# Side-chain replacements in a minibinder against a DUF6314 protein

The target is a DUF6314 domain-containing protein from *Actinocatenispora*, and the sequence used may represent one domain. Its binding site lies mostly on β-strands, where aromatic and aliphatic side chains sit among charged ones.

Target sequence: MNDVRYPVPDTLGYLTGRWRLDRRLTDARAGQTGTFTGVGEFVPVPGGLDYAERGELTFGPHRGPAWRRLRYRSDGELVRVEFDDGRFFHDLDLRGGGWSVTHPCRADGYAGEFRVTSADTFVQDWTVTGPAKDLHLLTTFDRA

Starting 74-residue minibinder: MKATKEQVKELKEVVKSLPDGFDYNPGMIEFPKEAVLESIIEAYNSGDEALAYALINFFLPEEAAEKFKEILER

In the starting design, a binder loop runs from Asn25 and Pro26, against target Tyr110, to Glu30 and Pro32, against target Trp67. Ser39 in binder helix 2 hydrogen-bonds to target His62. Helix 3 lays Leu55, Phe58 and Phe59 on a hydrophobic patch formed by the target's Leu25, Leu57, Phe59 and Leu135.

All structures and outcomes here are computed predictions rather than measurements, and real binding may differ. Each trial modifies the best design so far, the incumbent, and is compared with it.

## Trial 1: I29E+L55V

I29E+L55V ranks far lower than the starting design. In the binder loop, Glu29 keeps isoleucine's contacts with target Phe36 and Ala66 and forms a salt bridge with target Arg23, but it also approaches negatively charged target Glu53. In helix 3, Val55 touches target Pro61 instead of target Phe59. Either charge repulsion or lost aromatic packing could be responsible.

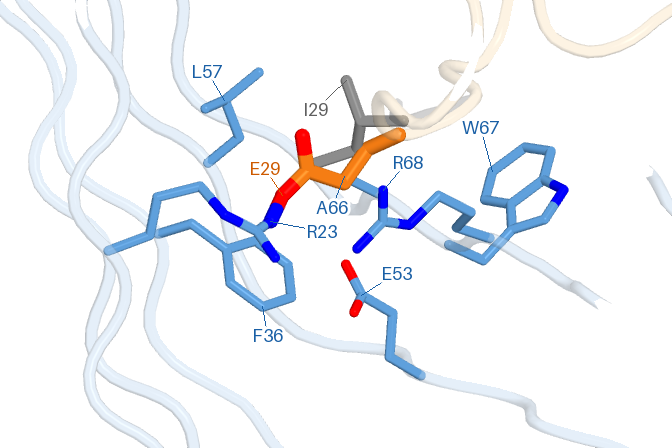
I29E is shown near target Arg23, Phe36 and Glu53, with the old side chain gray, the new one orange and target residues blue. In every panel, a dashed line is a polar contact in that particular model; the text follows the consensus of the predictions, so the two can differ.

## Trial 2: P32V+F58H

With P32V+F58H, the design ranks far lower and cannot be placed reliably on the target. Binder Pro32 originally rests on target Pro65 and Trp67, while binder Phe58 covers target Leu25, Phe59 and Leu135. Histidine may be too polar for that patch, although its effect cannot be separated from valine's.

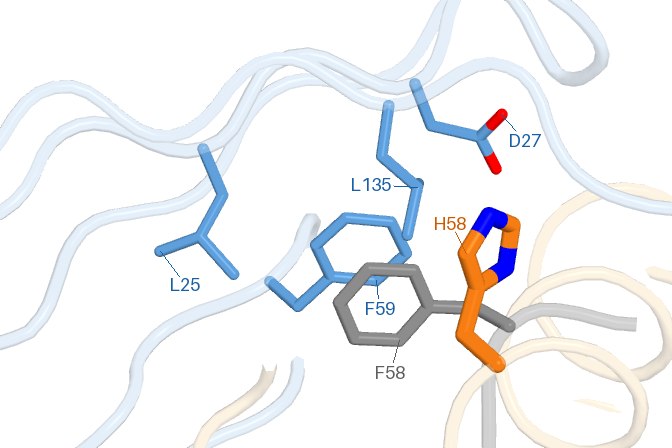
F58H is shown beside target Leu25, Phe59 and Leu135.

## Trial 3: N25Y+P26L+F58K+F59L

N25Y+P26L+F58K+F59L also ranks far lower, with no dependable binding geometry. It removes the binder asparagine that hydrogen-bonds to target Tyr110 and Lys133, the neighboring proline and both interface rings of helix 3. Burying lysine's charge in the hydrophobic patch is one plausible cost.

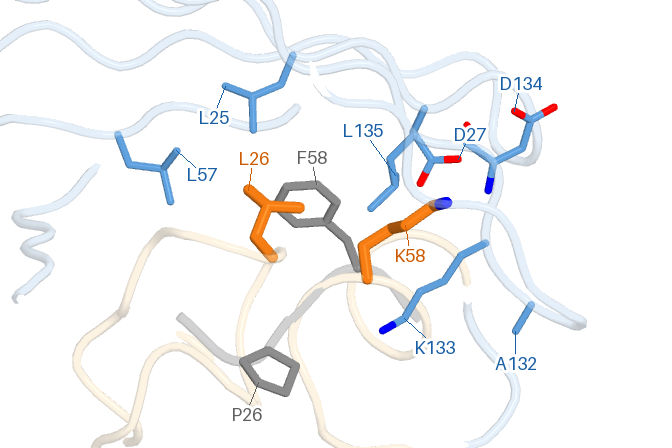
P26L and F58K are laid onto the earlier pose, with target Leu25, Lys133 and Leu135.

## Trial 4: A54S+L55P+F59D+E62F

The A54S+L55P+F59D+E62F variant ranks far lower, and its placement is uncertain. Binder Ala54 and Glu62 only graze the target, whereas binder Leu55 and Phe59 both lie against target Phe59. Proline could distort helix 3, and aspartate offers a charge to a largely nonpolar surface.

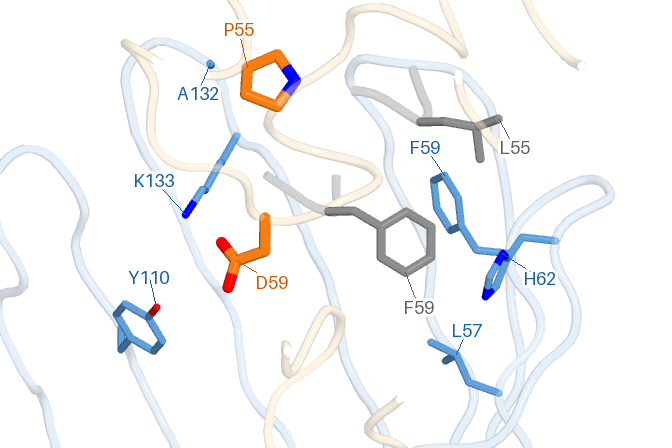
F59D and L55P are laid onto the earlier pose, near target Leu57, Phe59 and His62.

## Trial 5: E30Y+F31W

E30Y+F31W ranks far lower. In the incumbent, binder Glu30 pairs its backbone with that of target Trp67, and binder Phe31 brushes target Pro65 and Trp67. Adjacent bulky rings might disturb this pairing, but there is no reliable structure of the complex to confirm it.

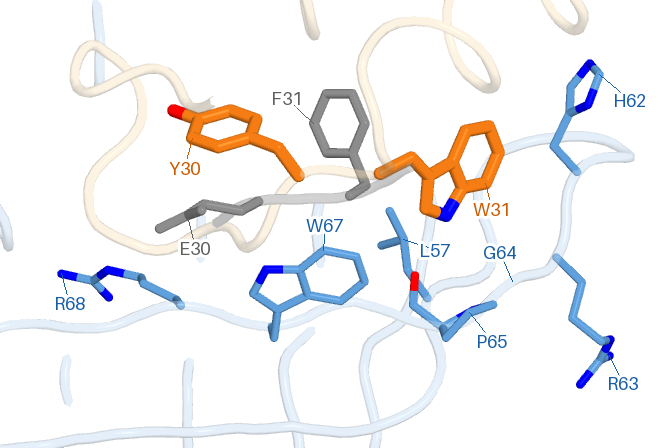
E30Y and F31W appear with target His62, Pro65 and Trp67.

## Trial 6: I29F+F31R

The design carrying I29F+F31R ranks far lower. Binder Phe29 keeps isoleucine's partners and adds target Arg23, Leu25 and Leu57. Binder Arg31 hydrogen-bonds to target His62 and the backbone of target Pro65. These gains do not explain the result, though partly burying arginine may be costly.

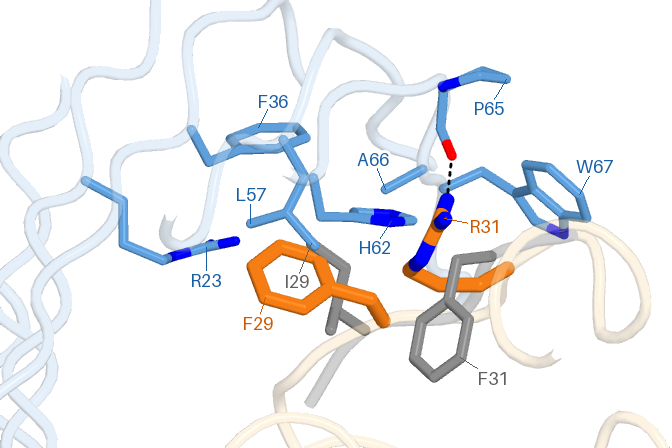
I29F and F31R are shown among target Arg23, Phe36, His62 and Pro65.

## Trial 7: E30K+A35E

E30K+A35E ranks higher and becomes the incumbent. Binder Lys30 preserves the backbone pairing and packing with target Trp67 and adds a salt bridge to target Asp84. Glu35, in binder helix 2, only skirts the target stretch from His62 to Pro65. Placing a positive charge near Asp84 is the likelier explanation, although neither replacement is tested alone.

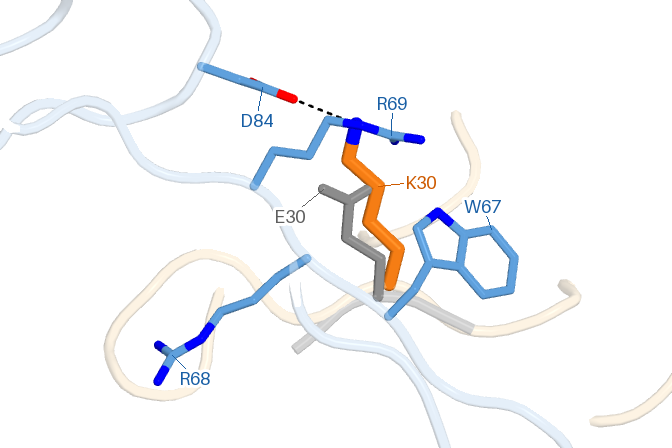
E30K is shown with target Trp67 and Asp84.

## Trial 8: D20Y+P26N+L55N+F59Y

Against the new incumbent, D20Y+P26N+L55N+F59Y ranks far lower and has no trustworthy placement. Binder Asp20 is peripheral, but Pro26 contacts target Tyr110 and Leu137, and binder Leu55 and Phe59 cover the hydrophobic patch. Making these nonpolar positions more polar probably undermines their packing.

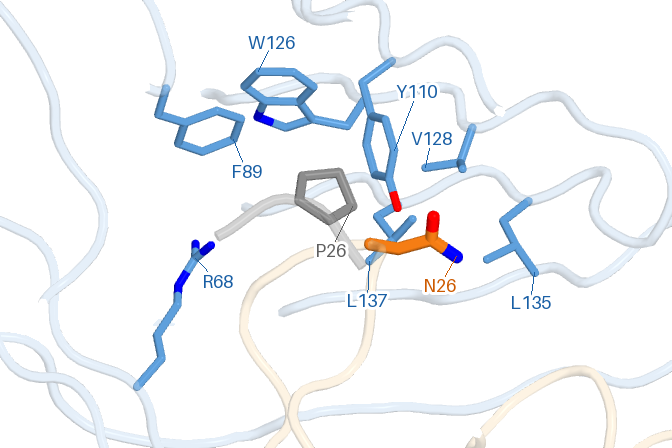
P26N is laid onto the earlier pose, near target Tyr110 and Leu137.

## Trial 9: D20N+A54M+F58Y

D20N+A54M+F58Y ranks far lower, leaving the binding geometry unresolved. Binder Asp20 and Ala54 have little contact to lose, while Phe58 is well seated on the patch. Tyrosine's hydroxyl may be hard to accommodate there, or methionine may crowd target Gln32 and Phe59.

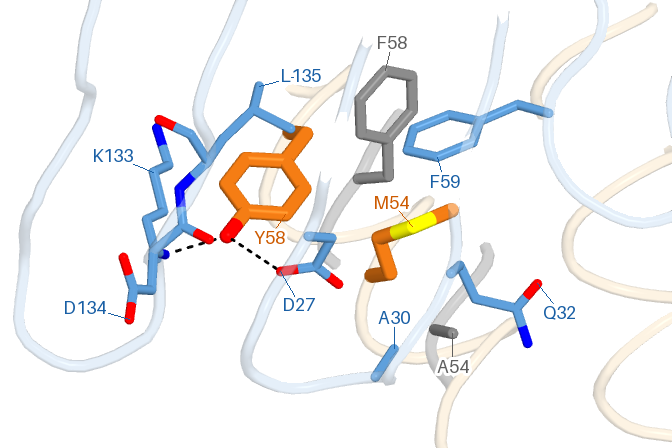
F58Y and A54M appear with target Gln32, Phe59 and Leu135.

## Trial 10: K30T+S39A

With K30T+S39A, the design ranks far lower. Binder Thr30 retains the backbone pairing with target Trp67 but loses the salt bridge to target Asp84. Binder Ala39 still touches target His62 but lacks serine's hydrogen bond. Either polar interaction, or both, may matter.

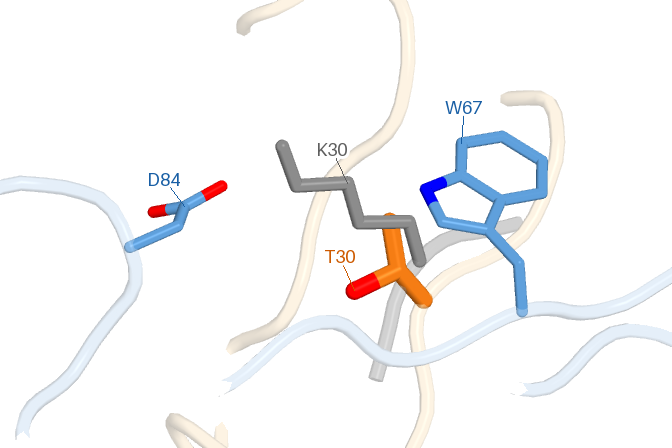
K30T is shown beside target Trp67 and Asp84.

## Trial 11: G27Y+E35Q+L55N+N57W

G27Y+E35Q+L55N+N57W ranks far lower. From previously marginal positions, binder Tyr27 reaches target Arg68, Trp126 and Leu137, and binder Trp57 meets target Ala132. Binder Gln35 remains peripheral. The added packing may be outweighed by losing glycine's backbone freedom or by setting polar Asn55 against target Phe59.

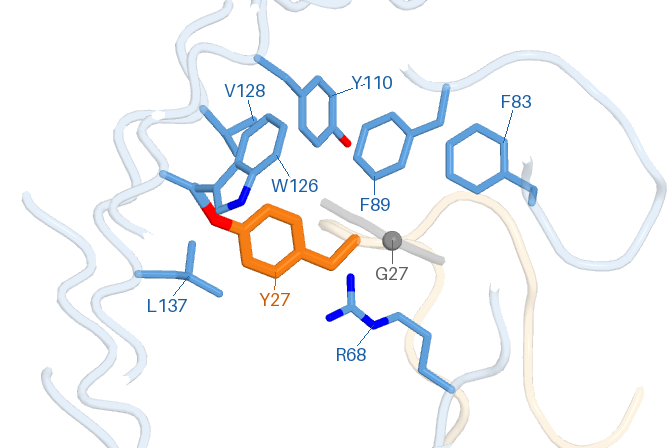
G27Y is shown among target Arg68, Trp126 and Leu137.

## Trial 12: G27I+I29V+E35Y+N57S

The G27I+I29V+E35Y+N57S variant likewise ranks far lower. On the binder, Ile27 reaches target Trp126 and Leu137, Val29 keeps the incumbent's contact with target Arg68, Tyr35 meets target Gly64 and Pro65, and Ser57 makes no lasting contact. The contacts offer no clear cause, though losing Gly27 is again a candidate.

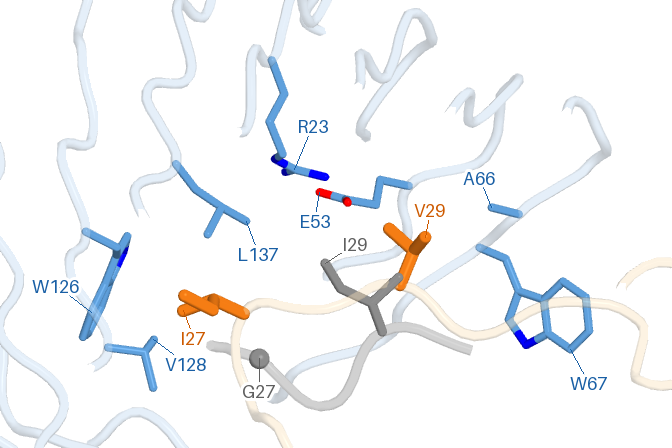
G27I and I29V appear with target Arg23, Trp126 and Leu137.

## Trial 13: F31Y+F59Y

F31Y+F59Y ranks far lower and cannot be positioned with confidence. In the incumbent, binder Phe31 contacts target Leu57 and Ala66, and binder Phe59 contacts target Leu57, Phe59 and His62. Each replacement adds only a hydroxyl, suggesting that at least one site lacks the room or a hydrogen-bonding partner for it.

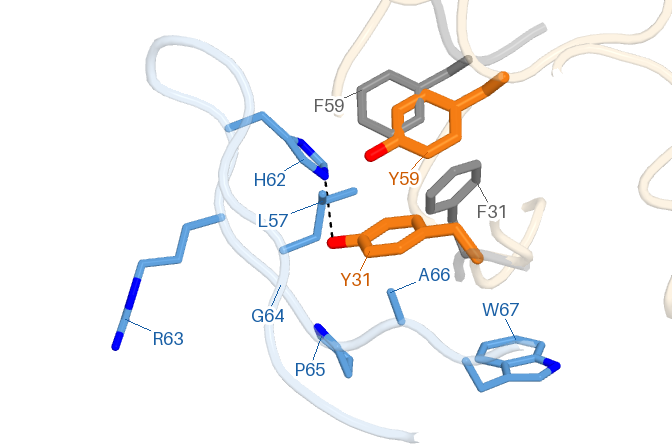
F31Y and F59Y are shown near target Leu57, His62 and Ala66.

## Trial 14: Y24A+P32V+F59V+E63M

Y24A+P32V+F59V+E63M ranks far lower. Binder Val59 loses the ring's contacts, binder Phe58 comes off target Phe59, and binder Val32 keeps target Trp67 but loses target Pro65. At the binder's edges, Ala24 gains a backbone hydrogen bond to target Lys133, while Met63 has no persistent partner. Reduced coverage of the hydrophobic patch seems the likeliest cause.

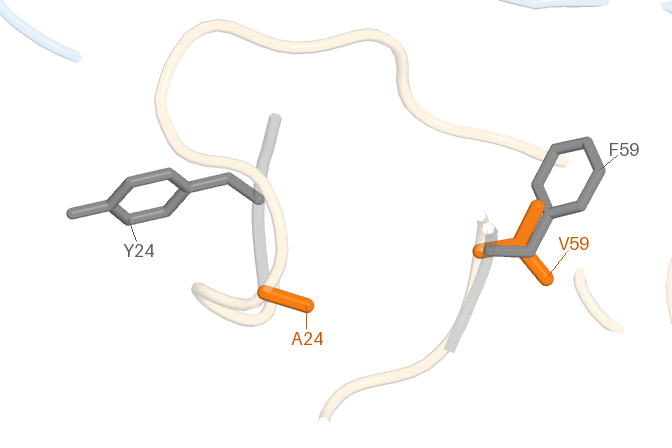
Y24A and F59V are shown with the old binder laid onto the new pose.

## Trial 15: P26H+I29F+F31W+L51A

P26H+I29F+F31W+L51A ranks higher, and all four replacements are carried forward. Binder Phe29 keeps target Arg68 and adds target Arg23 and Leu137, a plausible fit because aromatic rings pack well against arginine and leucine. Elsewhere on the binder, Trp31 retains target Leu57, Ala51 retains target Pro61, and His26 only brushes target Tyr110.

I29F and F31W each appeared earlier in a variant that ranked far lower. A combination's result is therefore no verdict on each of its members.

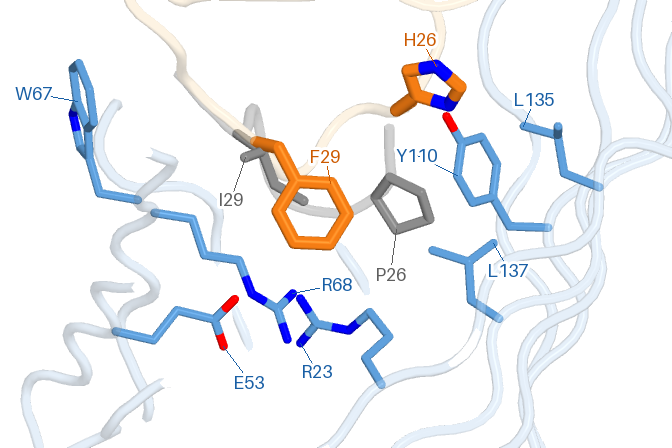
P26H and I29F appear near target Arg23, Arg68, Tyr110 and Leu137, with the old binder laid onto the new pose.

## Trial 16: D20E+F58I

With D20E+F58I, the design ranks far lower. Binder Glu20, like aspartate, only grazes target Trp67. Binder Ile58 retains target Phe59 but no longer reaches target Leu25 or Leu135. This suggests that position 58 needs the breadth of a ring as well as hydrophobicity.

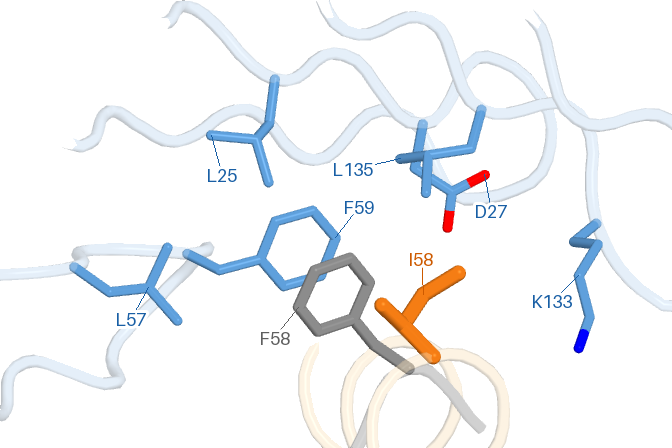
F58I is shown with target Leu25, Phe59 and Leu135.

## Trial 17: F22N+Y24E+M28G

F22N+Y24E+M28G ranks higher and becomes the incumbent. Binder position 22 makes no lasting contact before or after. Binder Glu24 lies against target Arg106, where its charge may be favorable. Binder Gly28 gives up methionine's packing with target Arg68 and Phe89, while the backbone of neighboring Gly27 gains a hydrogen bond to that arginine. A more flexible loop may permit this bond, but the individual contributions are unresolved.

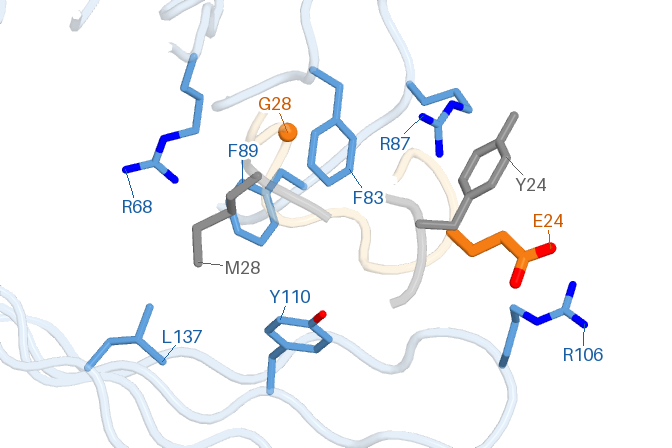
M28G and Y24E are shown with target Arg68, Phe89 and Arg106.

## Trial 18: V14I+P32I

V14I+P32I ranks about level with the incumbent, which is retained. Position 14, in binder helix 1, stays out of the interface. Binder Ile32 reproduces proline's contacts with target Pro65 and Trp67, suggesting that the proline ring itself is dispensable.

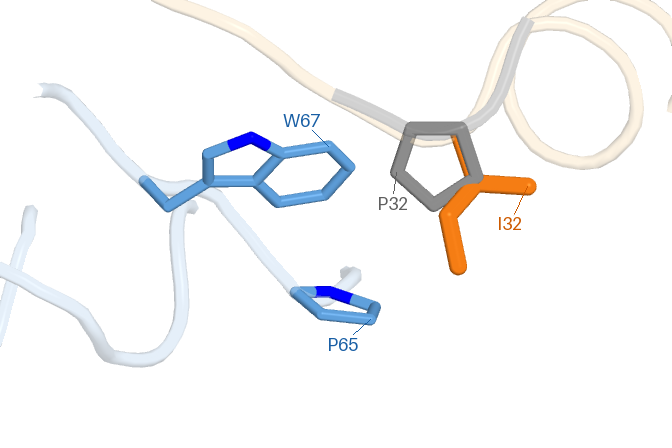
P32I is shown beside target Pro65 and Trp67.

## The resulting design

The best design comes from trial 17 and carries F22N+Y24E+P26H+M28G+I29F+E30K+F31W+A35E+L51A. It ranks far higher than the start, and its interface is predicted with confidence.

Final sequence: MKATKEQVKELKEVVKSLPDGNDENHGGFKWPKEEVLESIIEAYNSGDEAAAYALINFFLPEEAAEKFKEILER

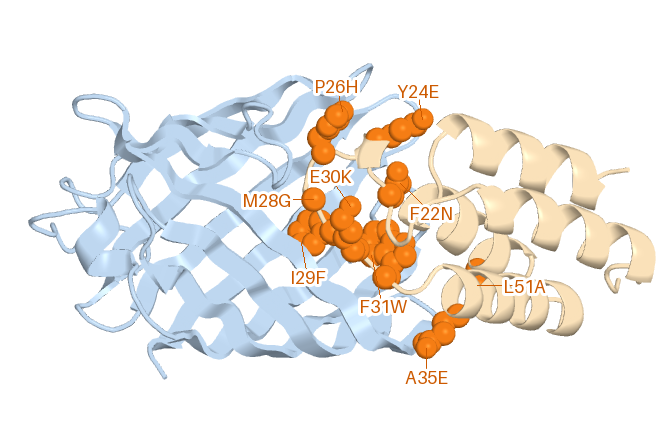
The final complex shows the target in pale blue and the binder in pale orange, with side chains that differ from the start as orange spheres.

## What this target wants from a binder

The predictions favor a nonpolar face on binder helix 3, with Leu55, Phe58 and Phe59 covering the target's Leu25, Leu57, Phe59 and Leu135. Every variant altering these binder positions ranks far lower, though always with more than one replacement. Smaller, charged or more polar side chains, even tyrosine, appear best avoided there.

In the binder loop, the predictions favor backbone pairing between position 30 and target Trp67, flanked by Phe29 against target Arg23, Arg68 and Leu137, and by proline or isoleucine at 32. Lysine is the preferred residue tried at 30, although its salt bridge to target Asp84 is absent from the final model. The best-ranked loop also has glycines at 27 and 28, and variants adding bulk at 27 rank far lower despite their extra contacts.

Around this core, the favored design supplies polar partners: binder Ser39 for target His62, and binder Glu24 and Glu62 for target Arg106.